# Mutations in an antibody Fv against interleukin-3

The target was interleukin-3 from Hylobates lar: APMTQTTSLKTSWVNCSNMIDEIITHLKQPPLPLLDFNNLNGEDQDILMENNLRRPNLEAFNKAVKSLQNASAIESILKNLPPCLPMATAAPTRHPIRIKDGDWNEFRRKLKFYLKTLENEQAQQMTLSLEIS

The starting Fv, numbered sequentially along each chain, was: VH: EVQLVQSGAEVKKPGSSVKVSCKASGYTFSKHAISWVRQAPGQGLEWMGEIDLLDGDIYYAQKFQGRVTITADESTSTAYMELSSLRSEDTAVYYCARERGYFSGFDYWGQGTLVTVSS VL: NFMLTQPHSVSESPGKTVTISCTRSSGSIIDGFVQWYQQRPGSAPTTVIYRNSQRPSGVPDRFSGSIDSSSNSASLTISGLKTEDEADYYCQSVDIYKHVYVFGGGTKLTVL

Folding the sequences together gives this model.
């Protein structure tokens, strides 16, 4: 029934949002410099948002997290994220995101953008599902 | 039940600074970003910047970069906006607003704080 | 950043329908959610539409929002106009790459 499907999608969305929020809280410390306008370049933004790169990018984060100190909580949550990713619709057009080994600030800037855009994408999908039903 | 209560109106001289407070209640303060939006008399809404309390990041509109400082005190559930080097053009009502989540705009607004800059 | 352009004013009679447009200058309107705010004189804005077409609790269903990618615009439609609908209306969207919110210039709705 439409109501049962909507409830199941909302529950899945809440679970994924909670995991994403938990990772983001682990990325909070230490604060990034306020005066450093810390931009991801446009190519990295496009790579991090590309639907067909969501799974390859997650694997890049899984690899990169192993070179970081005190990141075991992040690593364990990242392993649970695959069910939250959209299905690929085509082969990727670009290489996955690159992250310098041991670079905490690069890792968390790229991962924050990846996660925040994934959350927005999930909200768009939930909004569309409610409109159809 | 969600409320954003702002500090009172201020009259300032050119060249000075103003700091407006926004006390939040009725929700978990760290779960929502707080934006600052101003409105000059007879003019439209202008976004100034935002503090994302989930990750601690702060974002500023380019126009205000270097003059605005946004901060928060999680222990008192209060956000602050400080605007320096005030000019007469900064005369406006300043609003704080809670971001809904997922880049979906602002669902609750403070009552506004009139800042008048006059010589 | 992009701009959002709205008509400066619109007017219509009670009981009629009005549509307020919001056109995005660069990039696609679908790249960020569009919100609509109502503001009465002396009051803070309130949301009438969020996420392109969703109504907050308490907003009557005669308020509707839509997106048109071919014209790169969003629209707020108010049917069955009432005199209490007389207000300023602002659209708003976001550049998620730069984390920058953008308001339209606002539309003054007069109900004659």
């Amino acid at each position: 029934a439409p109501m049962t499907q909507t409830t199941s999608l909302k529950t899945s969305w809440v679970n994924c949002s909670n995991m994403i929020d938990e990772i983001i809280t682990h990325l909070k410390q230490p604060p990034l410099p306020l005066l450093d306008f810390n931009n991801l370049n446009g190519e990295d933004q496009d790579i991090l948002m590309e639907n067909n790169l969501r799974r390859p990018n997650l694997e890049a984060f899984n690899k990169a997290v192993k070179s970081l100190q005190n990141a075991s909580a992040i690593e364990s949550i990242l392993k649970n994220l695959p069910p939250c990713l959209p299905m690929a619709t085509a082969a990727p057009t670009r290489h996955p995101i690159r992250i310098k080994d041991g670079d905490w600030n690069e890792f968390r800037r790229k991962l924050k953008f990846y996660l925040k855009t994934l959350e927005n994408e999930q909200a768009q999908q939930m909004t569309l599902s409610l409109e159809i039903s | 039940e969600v409320q954003l209560v702002q500090s009172g109106a201020e009259v300032k001289k050119p060249g000075s600074s103003v700091k407006v407070s926004c006390k939040a209640s009725g929700y978990t303060f760290s779960k929502h970003a707080i934006s600052w939006v101003r409105q000059a008399p007879g003019q439209g809404l202008e976004w100034m910047g935002e503090i994302d309390l989930l990750d601690g990041d702060i974002y500023y509109a380019q126009k205000f970069q270097g003059r605005v400082t946004i901060t928060a005190d999680e222990s008192t559930s209060t956000a602050y906006m400080e605007l320096s080097s005030l000019r007469s053009e900064d005369t406006a009502v300043y609003y704080c607003a809670r971001e809904r989540g997922y880049f979906s705009g602002f669902d609750y607004w403070g009552q506004g704080t009139l800042v008048t800059v006059s010589s | 950043n992009f701009m959002l352009t709205q008509p400066h004013s619109v007017s219509e009679s009670p009981g009629k329908t009005v549509t307020i447009s919001c056109t995005r200058s660069s990039g696609s309107i679908i790249d960020g959610f569009v919100q609509w705010y109502q503001q009465r004189p002396g009051s803070a804005p309130t949301t009438v539409i969020y996420r392109n077409s969703q109504r907050p609790s308490g907003v009557p269903d005669r308020f509707s929002g839509s997106i048109d990618s071919s014209s790169n615009s969003a629209s707020l439609t108010i049917s069955g106009l009432k005199t209490e609908d007389e207000a300023d209306y602002y659209c708003q969207s976001v550049d998620i790459y730069k984390h920058v919110y953008v308001f339209g210039g606002g539309t003054k709705l007069t109900v004659l």

Every structure and every effect on binding was predicted by computer, and none was measured.

## VH Asp55 to Ser

Let's begin in CDR-H2, where VH Asp55 became Ser. The aspartate had rested against target Ile24 and Lys112 and formed a salt bridge with target Lys116. The mutation was predicted to be severely damaging. The model could not place this mutant reliably, so we can only suspect that the lysines missed a negative partner.

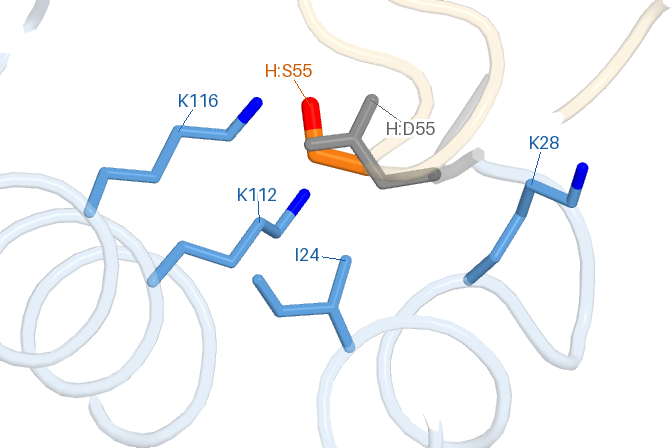
VH Asp55 to Ser, with the old side chain in gray, the new one in orange, and target Ile24, Lys28, Lys112 and Lys116 in blue. Here and below, any dashes link polar atoms that lie close in one sampled model; the text goes by what most predictions agree on, which may be fewer bonds.

## VH Leu54 to Asp and VH Phe103 to Gln

Two hydrophobic residues turned polar together. VH Leu54 had lain against target Asp21, Ile24 and Thr25, and VH Phe103, in CDR-H3, against target Asn120. By the model, this mutant was far less likely to bind. No trustworthy structure emerged. A carboxylate beside target Asp21 might have been repelled, but either mutation could have been responsible.

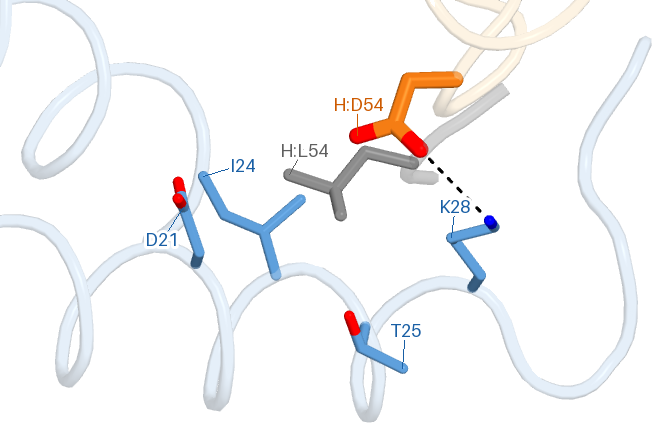
VH Leu54 to Asp, beside target Asp21, Ile24, Thr25 and Lys28.

## VL Phe33 to Tyr

Over in CDR-L1, VL Phe33, whose ring touched target Ala123 and Gln124, gained a hydroxyl. The predicted effect was strongly negative. The mutant's placement was uncertain, though a ring lying against a helix may have had no room or partner for that polar group.

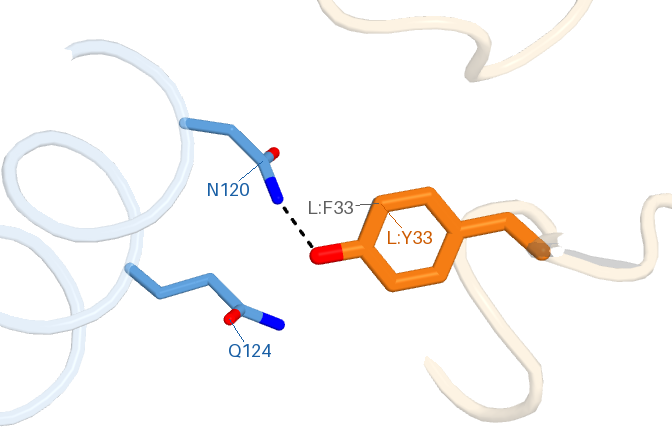
VL Phe33 to Tyr near target Asn120 and Gln124, with the old binder superimposed on the new pose.

## VH Leu53 to Arg and VL Ser53 to Trp

This mutant altered both chains. VH Leu53 had made a backbone hydrogen bond to target Lys28, and VL Ser53, in CDR-L2, a hydrogen bond to target Glu131. The pair was predicted to destabilize the complex greatly, and the starting sequence remained the working design. There were no dependable contacts to inspect. Arginine near a lysine and a bulky ring in a serine's place were both plausible causes.

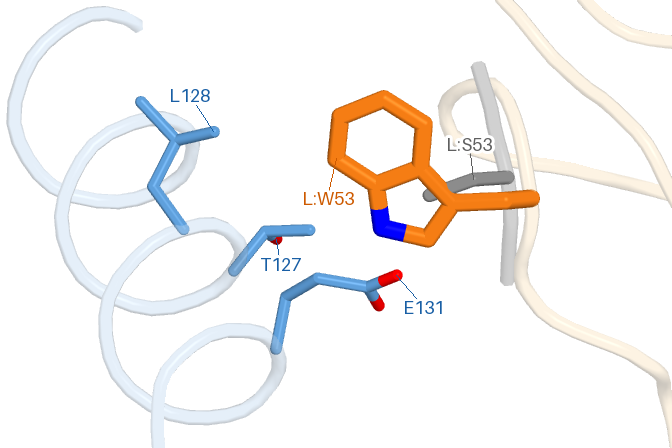
VL Ser53 to Trp, with target Thr127, Leu128 and Glu131.

## VL Tyr97 to Pro

In CDR-L3, proline replaced VL Tyr97, which had touched target Gln45, Met49 and Phe113 and made a backbone hydrogen bond to that glutamine. This mutation was predicted to be beneficial, and it entered the working design. Proline kept only the contact with target Phe113, so the contacts alone did not explain the gain. Its ring restricts the backbone and may have held the loop in a suitable shape.

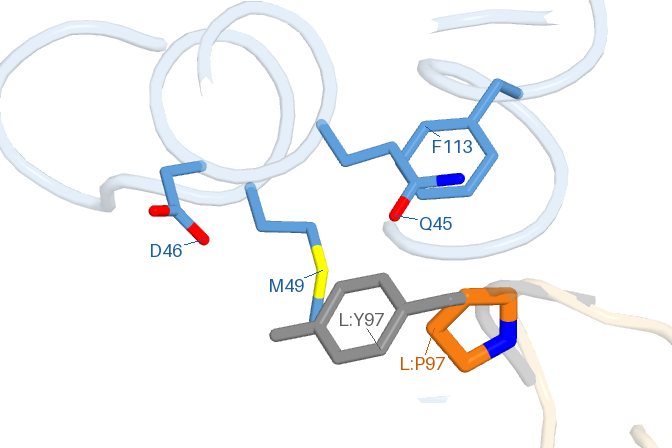
VL Tyr97 to Pro, among target Gln45, Asp46, Met49 and Phe113.

## VL Gly32 to Ala

Next, a methyl group was added at VL Gly32, a CDR-L1 residue with no consistent target contact. The model rated the mutant much less likely to bind and could not settle on an arrangement for the complex. Glycine can adopt backbone angles that other residues resist, and the loop may have needed that freedom.

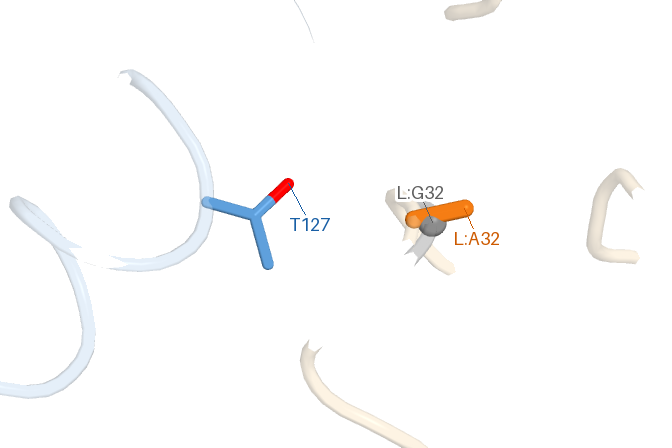
VL Gly32 to Ala near target Thr127, with the old binder overlaid on the new pose.

## VH Tyr102 to Trp

Tryptophan took the place of VH Tyr102, which had reached from CDR-H3 to target Trp13, Ser17, Glu119 and Ala123, hydrogen bonding with the serine. The predicted effect was negative. The new ring left target Ser17, kept the other neighbors and hydrogen bonded to target Glu119. Contacts also formed elsewhere, while VH Leu54 lost target Thr25. Perhaps the larger ring fitted only by nudging the rest of the interface.

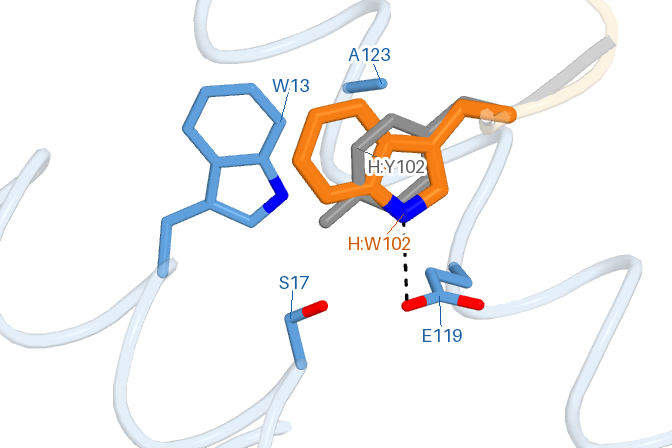
VH Tyr102 to Trp, surrounded by target Trp13, Ser17, Glu119 and Ala123.

## VL Phe33 to Tyr, with VL Pro97 present

VL Phe33 still lay against target Ala123 and Gln124 when tyrosine was tried on the proline-bearing design. It was predicted to be highly deleterious, again without a reliable structure. Whatever disfavored the hydroxyl had apparently survived the change in CDR-L3.

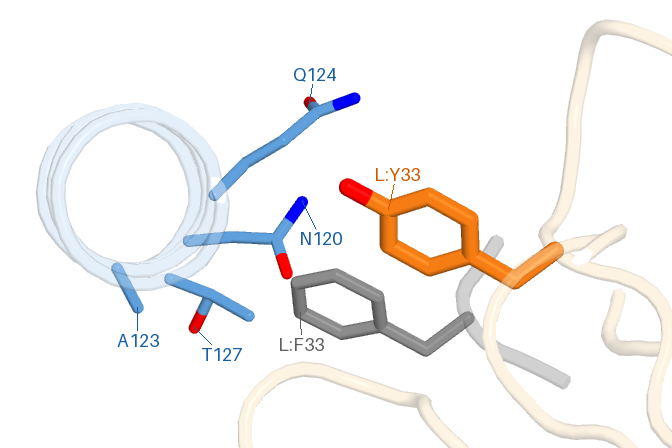
VL Phe33 to Tyr, alongside target Asn120, Ala123, Gln124 and Thr127.

## VL Ile96 to His

Just before the proline in CDR-L3, VL Ile96 leaned on target Asn120, and here it became histidine. This was predicted to destabilize the complex severely. The new contacts could not be established, but a polar, flat ring may have been a poor substitute for a branched hydrocarbon.

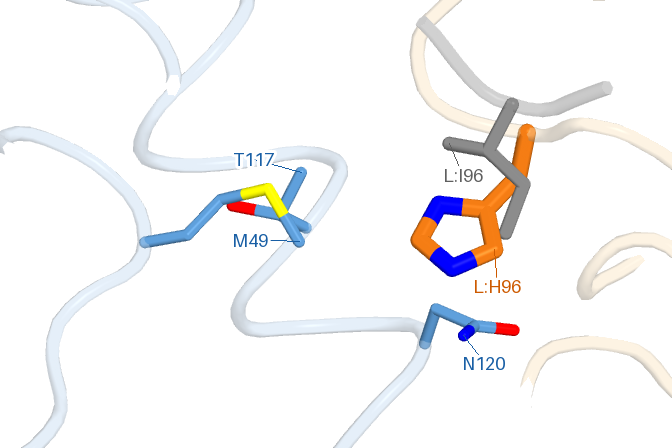
VL Ile96 to His, near target Met49, Thr117 and Asn120.

## VH Leu53 to Gln

Back in CDR-H2, VH Leu53, with its backbone hydrogen bond to target Lys28, was now mutated alone. Glutamine was predicted to be damaging. That bond survived, but VH Leu54 lost target Thr25, and VH Asp55 lost target Ile24 and its salt bridge to target Lys116, while gaining a backbone hydrogen bond to target Lys112. The leucine may therefore have helped position its neighbors.

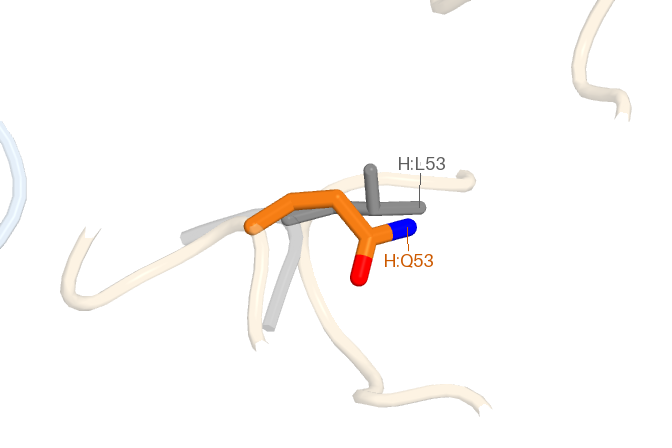
VH Leu53 to Gln, with no target residue near enough to be drawn.

## VL Asp31 to Ser

Serine replaced VL Asp31, a CDR-L1 residue that had no lasting contact with the target. By the model, the mutant was more likely to bind, and VL Ser31 joined VL Pro97 in the working design. The serine only grazed target Gln124, hardly enough to explain the result. Removing an unpaired charge at the rim may have lowered the cost of displacing water.

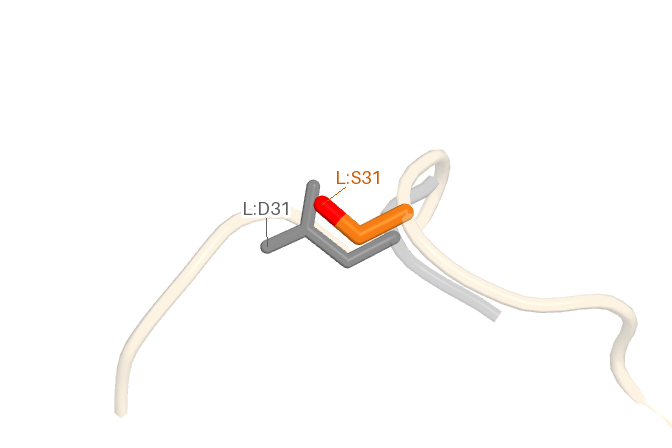
VL Asp31 to Ser, with no target residue within drawing range.

## VL Phe33 to Trp

By now VL Phe33 touched target Thr127 as well as Ala123 and Gln124. With tryptophan in its place, the predicted effect was sharply negative, and the binding geometry was left unresolved. Taken with the tyrosine mutants, this suggested a site that suited a plain phenyl ring and resisted larger, more polar aromatics.

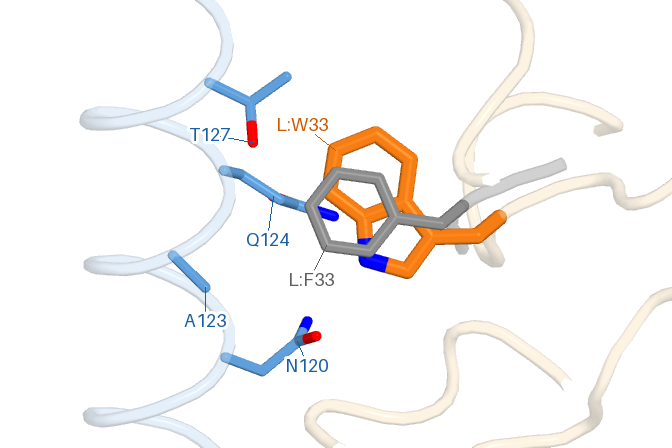
VL Phe33 to Trp, facing target Asn120, Ala123, Gln124 and Thr127.

## VH Asp55 to Phe and VL Pro97 to Lys

Before this double mutation, VH Asp55 touched target Ile24 and formed salt bridges with target Lys112 and Lys116, while VL Pro97 met target Phe113. The combination was predicted to be about neutral and was not carried forward.

VH Phe55 lay against the same target residues, with a backbone hydrogen bond to Lys112. VL Lys97 reached target Gly42, Gln45 and Met49 and formed a salt bridge with target Asp46. Meanwhile, VH Asp57 gained a salt bridge to target Lys116, and VH Leu54 lost its packing. Gains and losses may have cancelled, but neither mutation was tested alone.

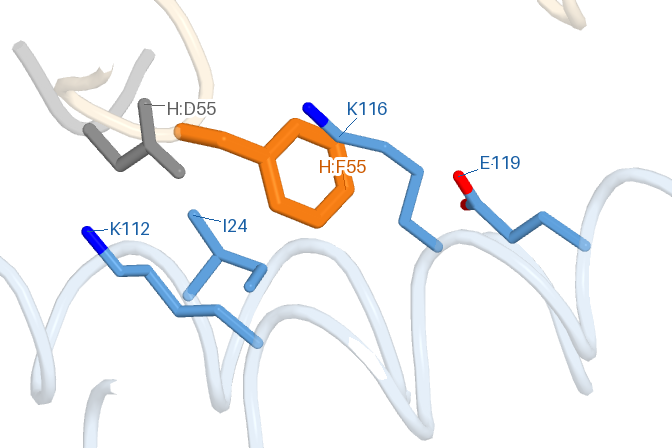
VH Asp55 to Phe near target Ile24, Lys112, Lys116 and Glu119, with the old binder superimposed on the new pose.

## VL Pro97 to Tyr

Here VL Pro97, resting on target Phe113, went back to tyrosine. The reversal was predicted to be deleterious. Tyrosine recovered its contacts with target Gln45 and Met49, including the backbone hydrogen bond, but neighboring VL Ile96 lost target Asn120. That fitted the idea that the loop's shape mattered more than this side chain's reach.

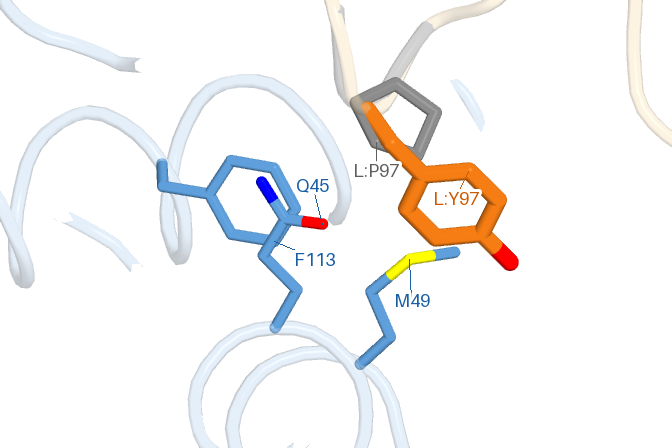
VL Pro97 to Tyr, with target Gln45, Met49 and Phe113.

## VH Tyr102 to His and VL Ile30 to Lys

These mutations fell in CDR-H3 and CDR-L1. VH Tyr102 had sat among target Trp13, Glu119 and Ala123 and hydrogen bonded to target Ser17, whereas VL Ile30 only brushed target Gln124. Together they were predicted to be advantageous, and both entered the working design.

VH His102 gave up target Ser17 but kept the other contacts, and VL Lys30 remained peripheral. Elsewhere, VH Asp55 left target Ile24 for closer contact with target Lys112 and Lys116, VL Ser53 settled against target Glu131, and VH Phe103 lost target Asn120. The smaller ring may have eased the fit, or the lysine may have suited an exposed position; the credit could not be divided.

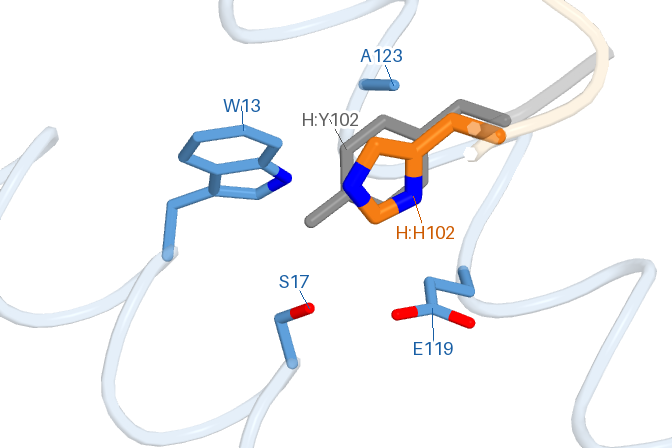
VH Tyr102 to His, among target Trp13, Ser17, Glu119 and Ala123.

## VH Asp55 to Ser and VL Asn52 to Tyr

VH Asp55 now had a backbone hydrogen bond to target Lys112 and a salt bridge with target Lys116. VL Asn52, in CDR-L2, had no regular partner on the target. Mutating both was predicted to destabilize the complex. VL Tyr52 reached target Leu130 and Ile132, and the Fv shifted. VH Ser55 kept the backbone bond without the salt bridge, and VH Tyr59 lost its hydrogen bond to target Lys116. Losses around that lysine may have outweighed the new packing, though the tyrosine could also have contributed.

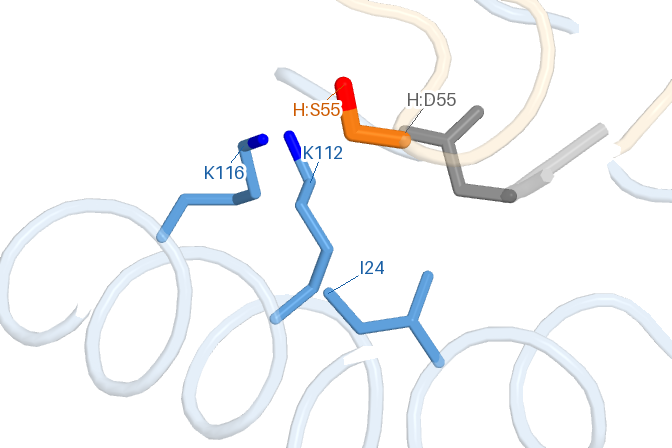
VH Asp55 to Ser, beside target Ile24, Lys112 and Lys116.

## VL Gly32 to Ala, with VL Lys30 and Ser31 present

In the altered CDR-L1, VL Gly32 just skimmed target Gln124. Alanine there made the Fv less likely to bind, by the model. It touched the glutamine just as lightly, and VL Ser31 gained a backbone hydrogen bond to target Asn120. However, the framework residue VH Glu74 lost its salt bridge to target Lys28, and VL Ser53 its packing against target Glu131. A small change in the loop seemed to have spread across the interface.

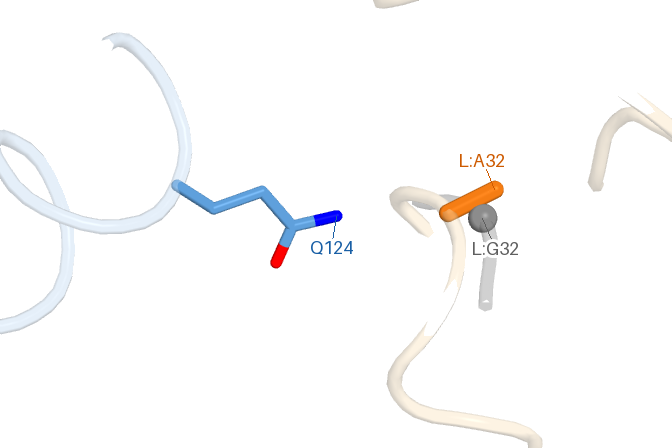
VL Gly32 to Ala, next to target Gln124.

## VH Asp57 to Ser and VL Gly32 to Leu

Serine replaced VH Asp57, the CDR-H2 salt-bridge partner of target Lys112, and leucine replaced VL Gly32 at the fringe of target Gln124. The pair was predicted to be very damaging. VH Ser57 held the lysine by a hydrogen bond instead, VL Leu32 still scarcely met the target, and contacts around VH Asp55 rearranged. Both the lost charge and the lost glycine were plausible causes.

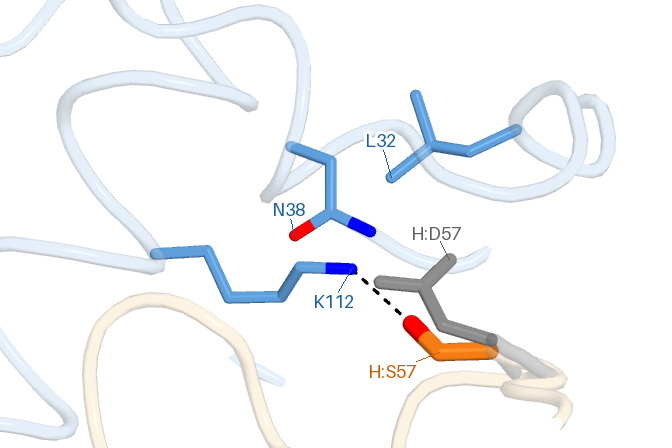
VH Asp57 to Ser, with target Leu32, Asn38 and Lys112.

## VH Asp55 to Ser, on the updated design

This time serine alone replaced VH Asp55, which held target Lys112 through a backbone hydrogen bond and target Lys116 through packing and a salt bridge. The predicted effect was negative, so the aspartate stayed. Serine made only glancing contact with target Ile24, Lys28, Lys112 and Lys116. VH Asp57 picked up a salt bridge to target Lys116, which apparently did not make up the loss.

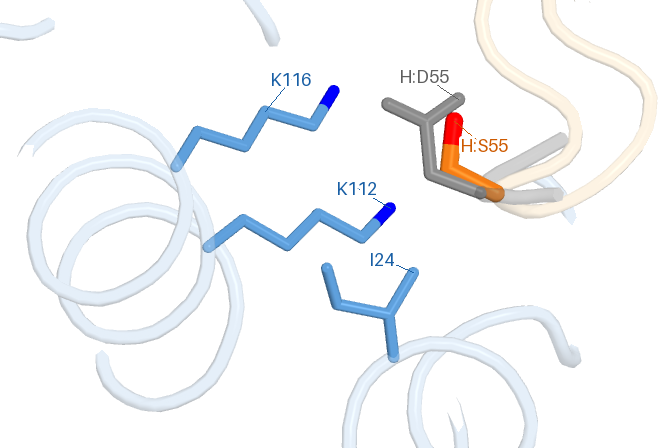
VH Asp55 to Ser, near target Ile24, Lys112 and Lys116.

## VH Tyr102 to His with VL Ile30 to Lys, Asp31 to Ser and Tyr97 to Pro

These mutations made up the best design overall. By the model, it was far more likely to bind than the starting Fv, although its interface was predicted with only moderate confidence.

Its sequence was: VH: EVQLVQSGAEVKKPGSSVKVSCKASGYTFSKHAISWVRQAPGQGLEWMGEIDLLDGDIYYAQKFQGRVTITADESTSTAYMELSSLRSEDTAVYYCARERGHFSGFDYWGQGTLVTVSS VL: NFMLTQPHSVSESPGKTVTISCTRSSGSIKSGFVQWYQQRPGSAPTTVIYRNSQRPSGVPDRFSGSIDSSSNSASLTISGLKTEDEADYYCQSVDIPKHVYVFGGGTKLTVL

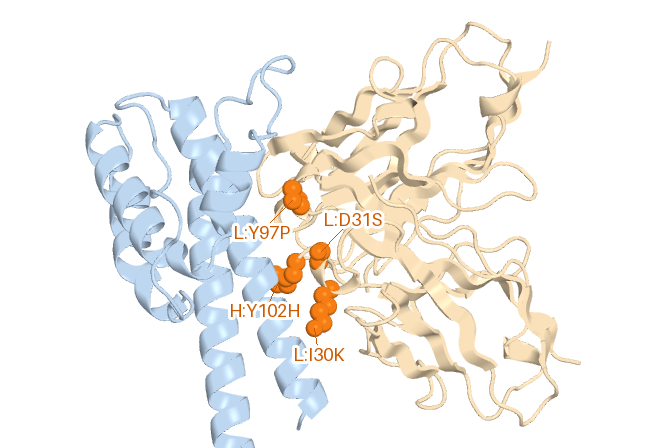
The whole final complex, with the target in pale blue, the Fv in pale orange and the side chains that differ from the start as orange spheres.

So what did this target want from a binder? The predictions favored acidic side chains facing its lysines: VH Asp52 and Asp55 at target Lys116, VH Asp57 at target Lys112, and VH Glu74 at target Lys28. The evidence was most direct for VH Asp55, since VH Asp52 and Glu74 were never mutated. Nearby, they favored keeping VH Leu53, with VH Leu54 covering target Asp21, Ile24 and Thr25.

Against the helices, the predictions favored modestly sized rings and nonpolar packing: VL Phe33 on target Ala123, Gln124 and Thr127, VL Ile96 on target Asn120, and VL Pro97 on target Met49 and Phe113. VH His102, beside target Trp13, was favored together with VL Lys30. CDR-L1 did best with serine at VL 31 and glycine at VL 32.

The predictions argued against serine at VH 55, glutamine at VH 53, histidine at VL 96, larger rings at VL 33 or VH 102, and added bulk at VL 32. Nor did they simply reward extra contacts: at VL 97, proline touched less of the target than tyrosine did, and was still preferred.